# Mutating a helical minibinder against a DUF2514 domain-containing protein

The binder covers a long helical surface near the C-terminus of its target, a DUF2514 domain-containing protein. Leucine, valine and isoleucine side chains form a stripe along this surface, with charged residues among them. The binder has 83 residues and lays two helices along the stripe.

Target sequence: MMTLISKGWPYLVVVALGATIYFWGSNNGQDKIQAKWDAQKVEDQKAYNKLKGEYDVRNRQHSYEVGMLTTRLQTAESNYAGELARLSSDYDSRMQQSSKRADVYKRQAEAGAFECRSLASHAAELDSSLEQGRRVVEELRATVRLRDNQLIELGNQIKADRKLLQ

Starting binder sequence: MLSPKELKKALKKLKKLLKEVKKLFKSDKKAAKELIKELDEAMKKGDVKKIKKVIKKAKKKNKEFDKDVKELAKKHKKIIKEI

Backbone model:
């Protein structure tokens, strides 16, 4: 049975967070070039050095916060993968039991009248369909939980980005 | 290599992309909740035809989500190359 889960999504979120960290790292090179303009007045140099120091502190804080958010997102994706593995194992067990019940329905029909075979076929189809439905419900519930976690972390990323730009 | 103005523009594009991702995820969550409700109701009634129909609908929505995620990933890579 095909899973409802996309393997591409964890990669997209990690790449987006990683791009933010990389982007801020590239900006530091331009600040170093500006720091070489020390042929100017001493007071201009003092003010420049102070602003550069404040920027470096904020940049390091932002990098730390984004790194923490990336780790939390990776943890959420790992927990989701574990949930799917448990659901797959539970589904296999339930379908094995469904197949055993289908065999019982078949044996009961073979011992009884002709009309029991049609009823047994319908019962087996319903039994299998209910187990398939149960798996899909649980997969959708796991998806809802994953989306909740992803939305929380993406919201925190936007907050961190806004704080750095202000 | 890039000017401060160009870097701010790229960061703004990344923020816009993150908002698009958030919108897509909220829509997928809402669709998943609706599918759970439909499937639970069909299973309660024992309606085999409806159960199969909703399962097929869920697979279709998953494929649509995967496609949309891939499109957003392409947009992200394009923005990174501009940086």

All structures and binding outcomes here are predictions, with no measured affinities behind them. Each design is made from the current lead, the best binder so far, and compared with it.

## N62S

N62S, in the binder's second helix, is favored by the calculation. Asn62 rests against target Leu4 and hydrogen-bonds to its backbone. Serine keeps both interactions and adds a hydrogen bond to the backbone of target Thr3, so a shorter polar side chain may fit better here. This design becomes the current lead.

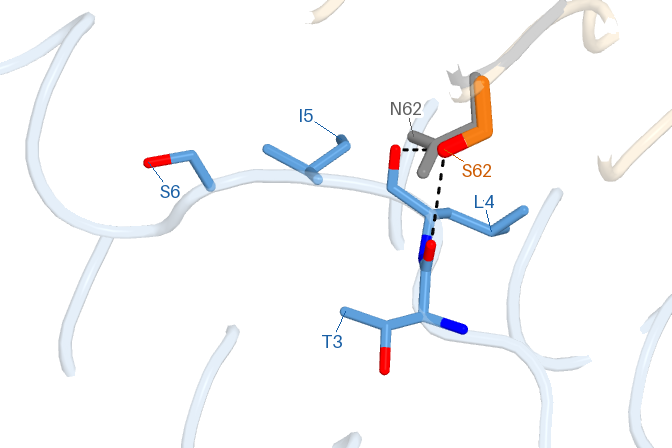
N62S near target Thr3, Leu4, Ile5 and Ser6, with the old side chain gray, the new one orange and target residues blue. Dashes in these pictures mark polar contacts in a single prediction; the text counts only contacts that most of the models share.

## A10I

With A10I, in the first helix, the modelled interface deteriorates. Ala10 has no stable target contact, and isoleucine only grazes target Leu165. The binder shifts, gaining contacts around target Ile158 and Arg162 while its Phe25 leaves target Arg147 and Gln150. The added bulk may disturb more than it contributes, and Ala10 stays.

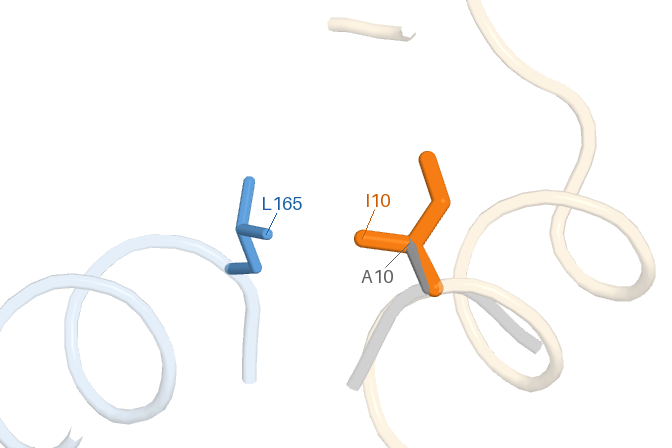
A10I beside target Leu165, with the old binder laid onto the new pose.

## I80M

I80M, late in the second helix, leaves the prediction about level. Ile80 lies against target Thr20, whereas methionine finds no lasting partner, and binder Ser62 loses its hydrogen bond to target Leu4. Neither interaction appears decisive. The lead keeps Ile80.

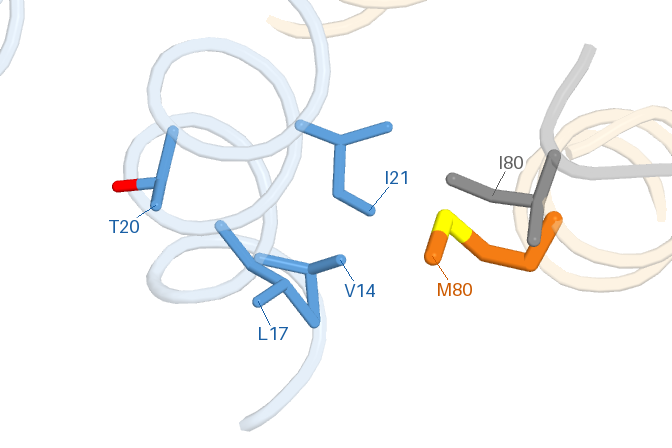
I80M with target Val14, Leu17, Thr20 and Ile21.

## K26Q

The calculation is indifferent to K26Q, in the first helix. Lysine and glutamine both lean on target Leu151, probably through their methylene groups, which would make the charge dispensable. The mutation is not carried forward.

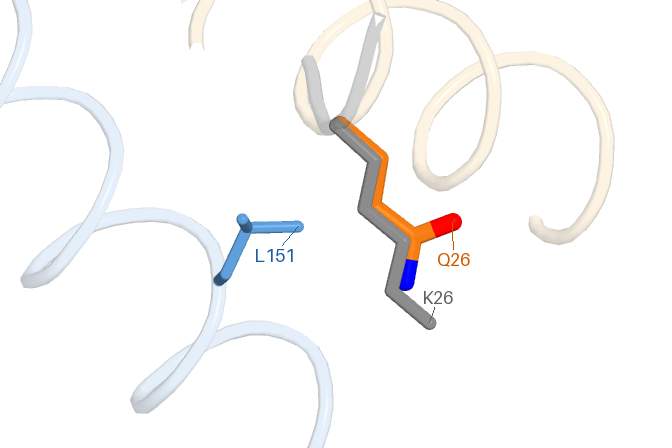
K26Q beside target Leu151.

## A32F

A32F, in the first helix, gives a poorer predicted binder. Ala32 brushes target Leu140 and Val144, and phenylalanine presses against both and against Thr143. The binder moves, however, and its Phe25 loses target Arg147 and Gln150. The ring may be too large to fit without displacing its neighbors, and alanine is retained.

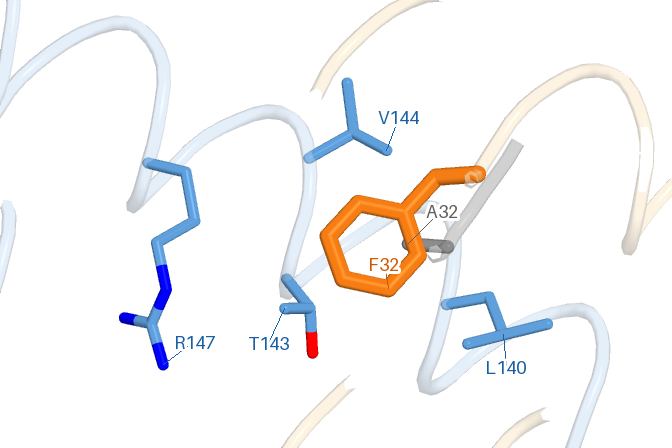
A32F among target Leu140, Thr143, Val144 and Arg147.

## A10M

A10M comes out behind in the prediction and is dropped. Unlike alanine, methionine reaches target Leu165, but the pose changes, separating binder Lys26 from target Leu151 and binder Met43 from target Arg134. Together with A10I, this suggests that a larger hydrophobic residue does not suit this position.

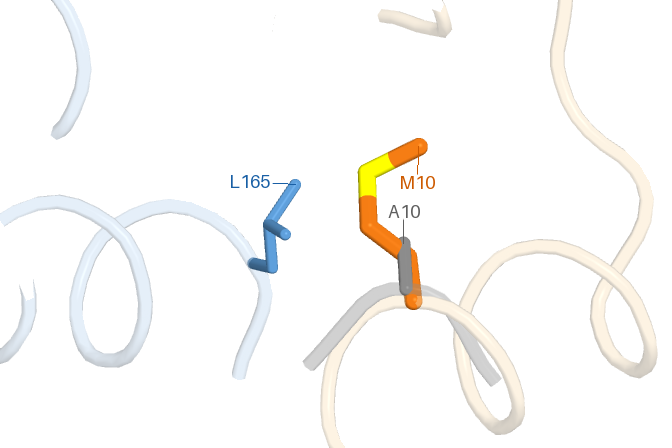
A10M near target Leu165, with the old binder superimposed on the new pose.

## S62L

S62L is expected to hurt. Leucine cannot make serine's side-chain hydrogen bonds to the backbone of target Thr3 and Leu4, and settles instead against target Glu139, Leu140 and Thr143. In the shifted pose, binder Asp28 loses its salt bridge to target Arg147. Serine outranks both asparagine and leucine, which points to a preference for a small polar residue. Ser62 stays.

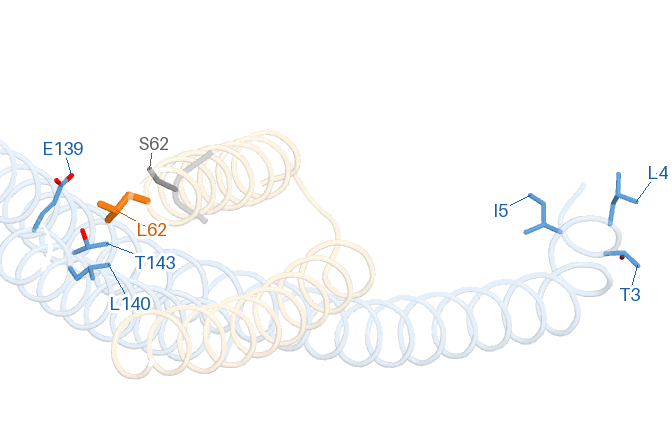
S62L with target Thr3, Leu4, Ile5, Glu139, Leu140 and Thr143.

## I55M

The calculation disfavors I55M, in the second helix. Methionine keeps isoleucine's contacts with target Gln132 and Val136 and adds Gly133. Yet the binder shifts and gives up contacts elsewhere, including that of its Met43 with target Arg134. The branched, less flexible isoleucine may seat this region better, and it remains in the lead.

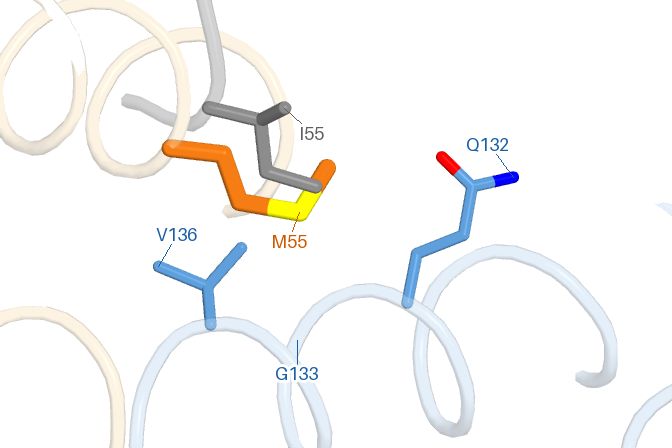
I55M against target Gln132, Gly133 and Val136.

## F25R

With F25R, in the first helix, the modelled interface improves. Phe25 touches target Pro10, Arg147, Gln150, Leu151 and Leu154. Arginine forms a salt bridge with target Asp148 and lies along Leu151 and Ile152. Its hydrocarbon stem and charged tip plausibly suit a spot where an acid borders hydrophobic residues.

The pose also changes, bringing binder Leu7, Leu11 and Leu14 onto target Leu165, Arg162 and Ile158, respectively. Binder Leu18 leaves target Leu17, as it does in several disfavored designs, so that loss alone is a poor guide to the outcome. The current lead now carries N62S and F25R.

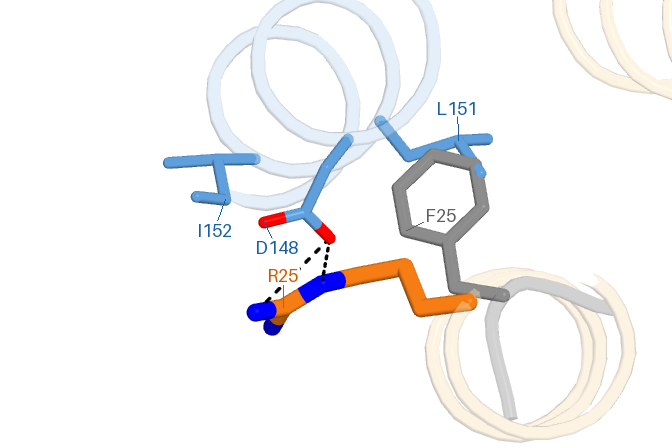
F25R with target Asp148, Leu151 and Ile152, the old binder overlaid on the new pose.

## F65Y

F65Y, in the second helix, makes little predicted difference. Either ring lies against target Arg147, and the added hydroxyl finds no new partner. The shared aromatic ring probably supplies what this contact needs. Phe65 is kept.

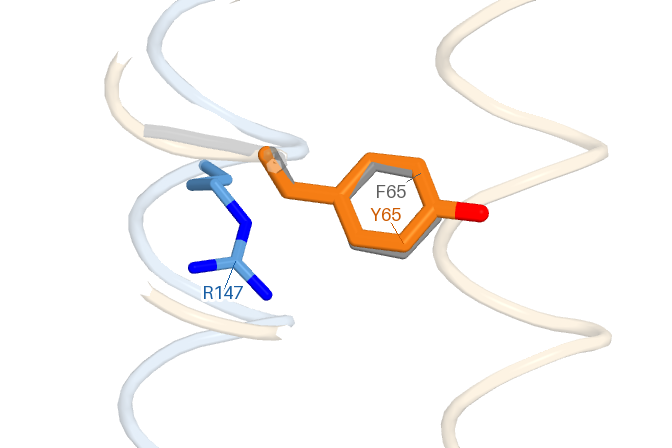
F65Y beside target Arg147.

## R25Y

R25Y falls behind in the prediction. Tyrosine still touches target Asp148, Leu151 and Ile152, but the salt bridge is gone. Binder Asp28 also loses target Val144 and sits near the like charge of Asp148. Both aromatic residues trail arginine here, suggesting that the positive charge matters. The lead retains Arg25.

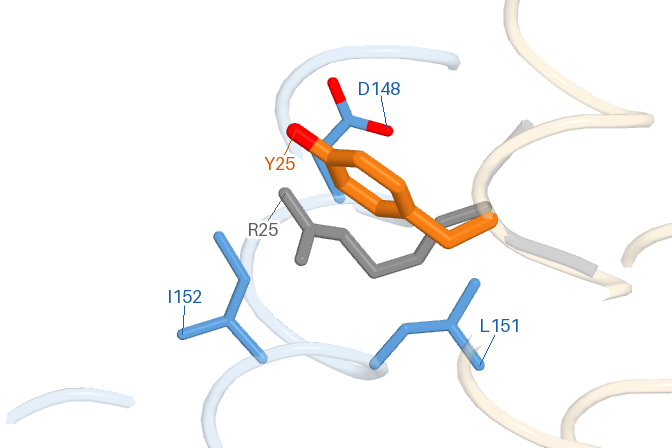
R25Y with target Asp148, Leu151 and Ile152.

## L14Q

L14Q, in the first helix, is expected neither to help nor to hurt. Glutamine preserves leucine's contacts with target Ile158 and Arg162 but loses Asp161. Target Arg162 gains a backbone hydrogen bond with binder Leu11 and parts from binder Lys15. These changes may cancel, and Leu14 stays.

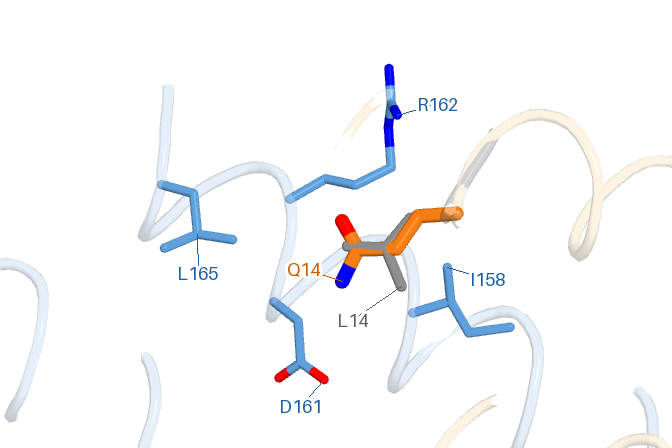
L14Q among target Ile158, Asp161, Arg162 and Leu165.

## A73M

A73M, in the second helix, roughly ties with the lead in the calculation. Alanine's faint contact with target Leu154 gives way to methionine resting on target Gln150. The contacts do not show why the longer reach brings no benefit. The mutation is set aside.

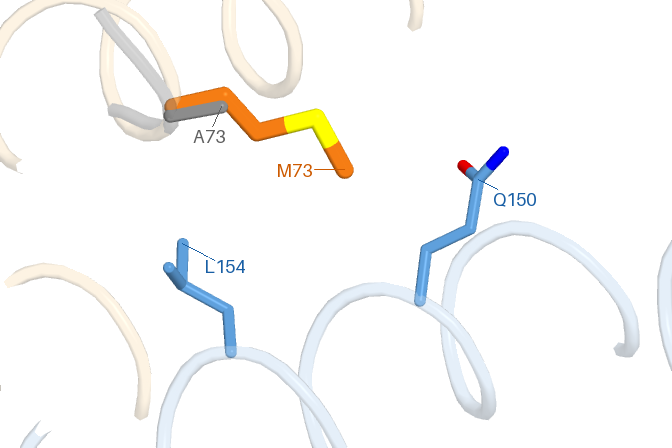
A73M near target Gln150 and Leu154.

## A32T

The modelled interface is no better or worse with A32T. In the current lead, Ala32 just reaches target Val144. Threonine engages both Leu140 and Val144, while binder Asp28 loses Val144 and binder Ile36 loses target Val137. A modest increase in size seems only to redistribute contact, and Ala32 remains.

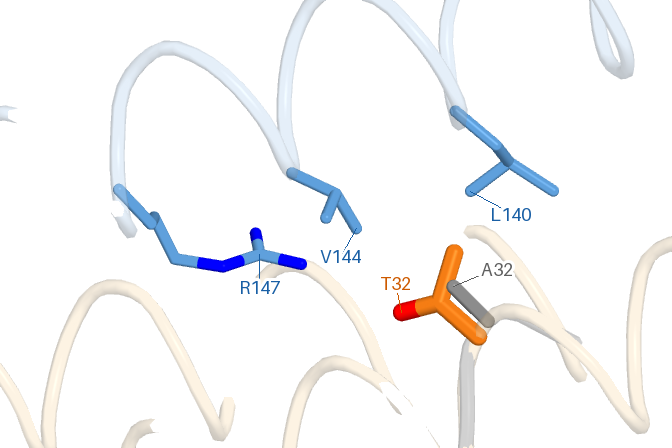
A32T with target Leu140, Val144 and Arg147.

## D66T

D66T, in the second helix, yields a comparable predicted binder. Aspartate's salt bridge to target Arg147 becomes a hydrogen bond from threonine, and binder Ile55 picks up target Gly133. A neutral polar partner for this arginine appears sufficient, though the lead keeps Asp66.

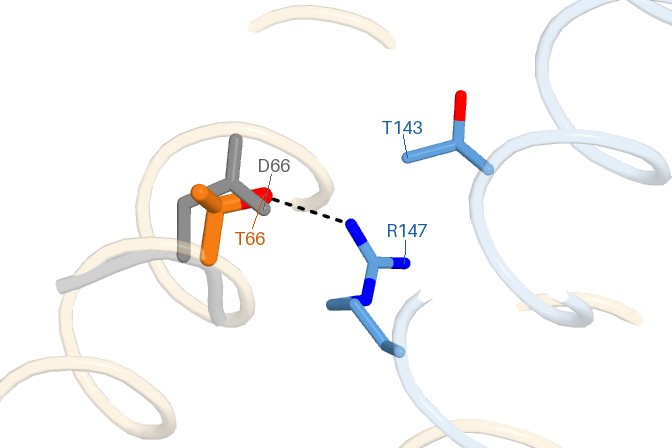
D66T near target Thr143 and Arg147.

## The binder with N62S and F25R

The best design overall combines N62S and F25R. It comes out far ahead of the starting binder in the prediction, and its interface is modelled with confidence.

Final binder sequence: MLSPKELKKALKKLKKLLKEVKKLRKSDKKAAKELIKELDEAMKKGDVKKIKKVIKKAKKKSKEFDKDVKELAKKHKKIIKEI

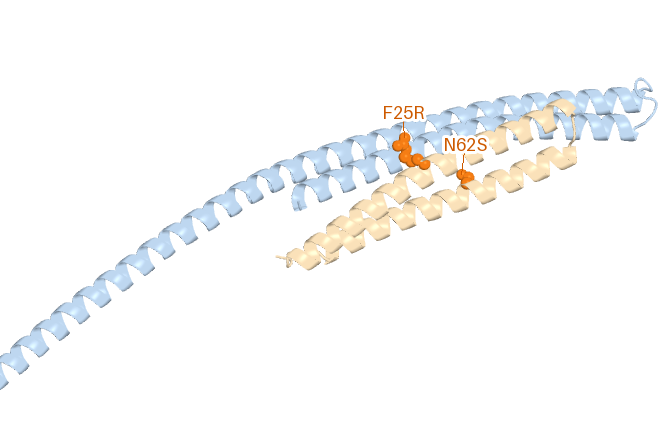
The whole final complex, with the target pale blue, the binder pale orange and the N62S and F25R side chains as orange spheres.

## What this target wants from a binder

The predictions favor hydrophobic coverage along the target helix. At one end, binder Leu7, Leu11, Leu14 and Leu18 cover the region from target Gly155 to Leu165, although position 14 also accepts glutamine. In the middle, binder Val21, Leu24 and Val69 meet target Leu151. At the other end, binder Ile36, Leu39, Met43 and Ile55 cover the stretch from target Leu130 to Leu140. Most of these positions are never mutated, so their roles are read from the model alone.

Around target Arg147 and Asp148, the calculation favors complementary charges and hydrogen bonds. Binder Arg25 and Lys29 pair with Asp148, while binder Asp28 and Asp66 pair with Arg147. Threonine serves about as well at position 66, and position 65 can offer that arginine either phenylalanine or tyrosine. Position 62 does best with the small, polar serine, which in the final pose hydrogen-bonds to target Arg147 instead of the target's N-terminal backbone.

The predictions argue against phenylalanine or tyrosine at binder position 25. In designs made before F25R, they also disfavor larger hydrophobic residues at 10, phenylalanine at 32, methionine at 55 and leucine at 62. Several of these gain local contact yet lose overall, so a mutation is best judged by its effect on the whole modelled interface.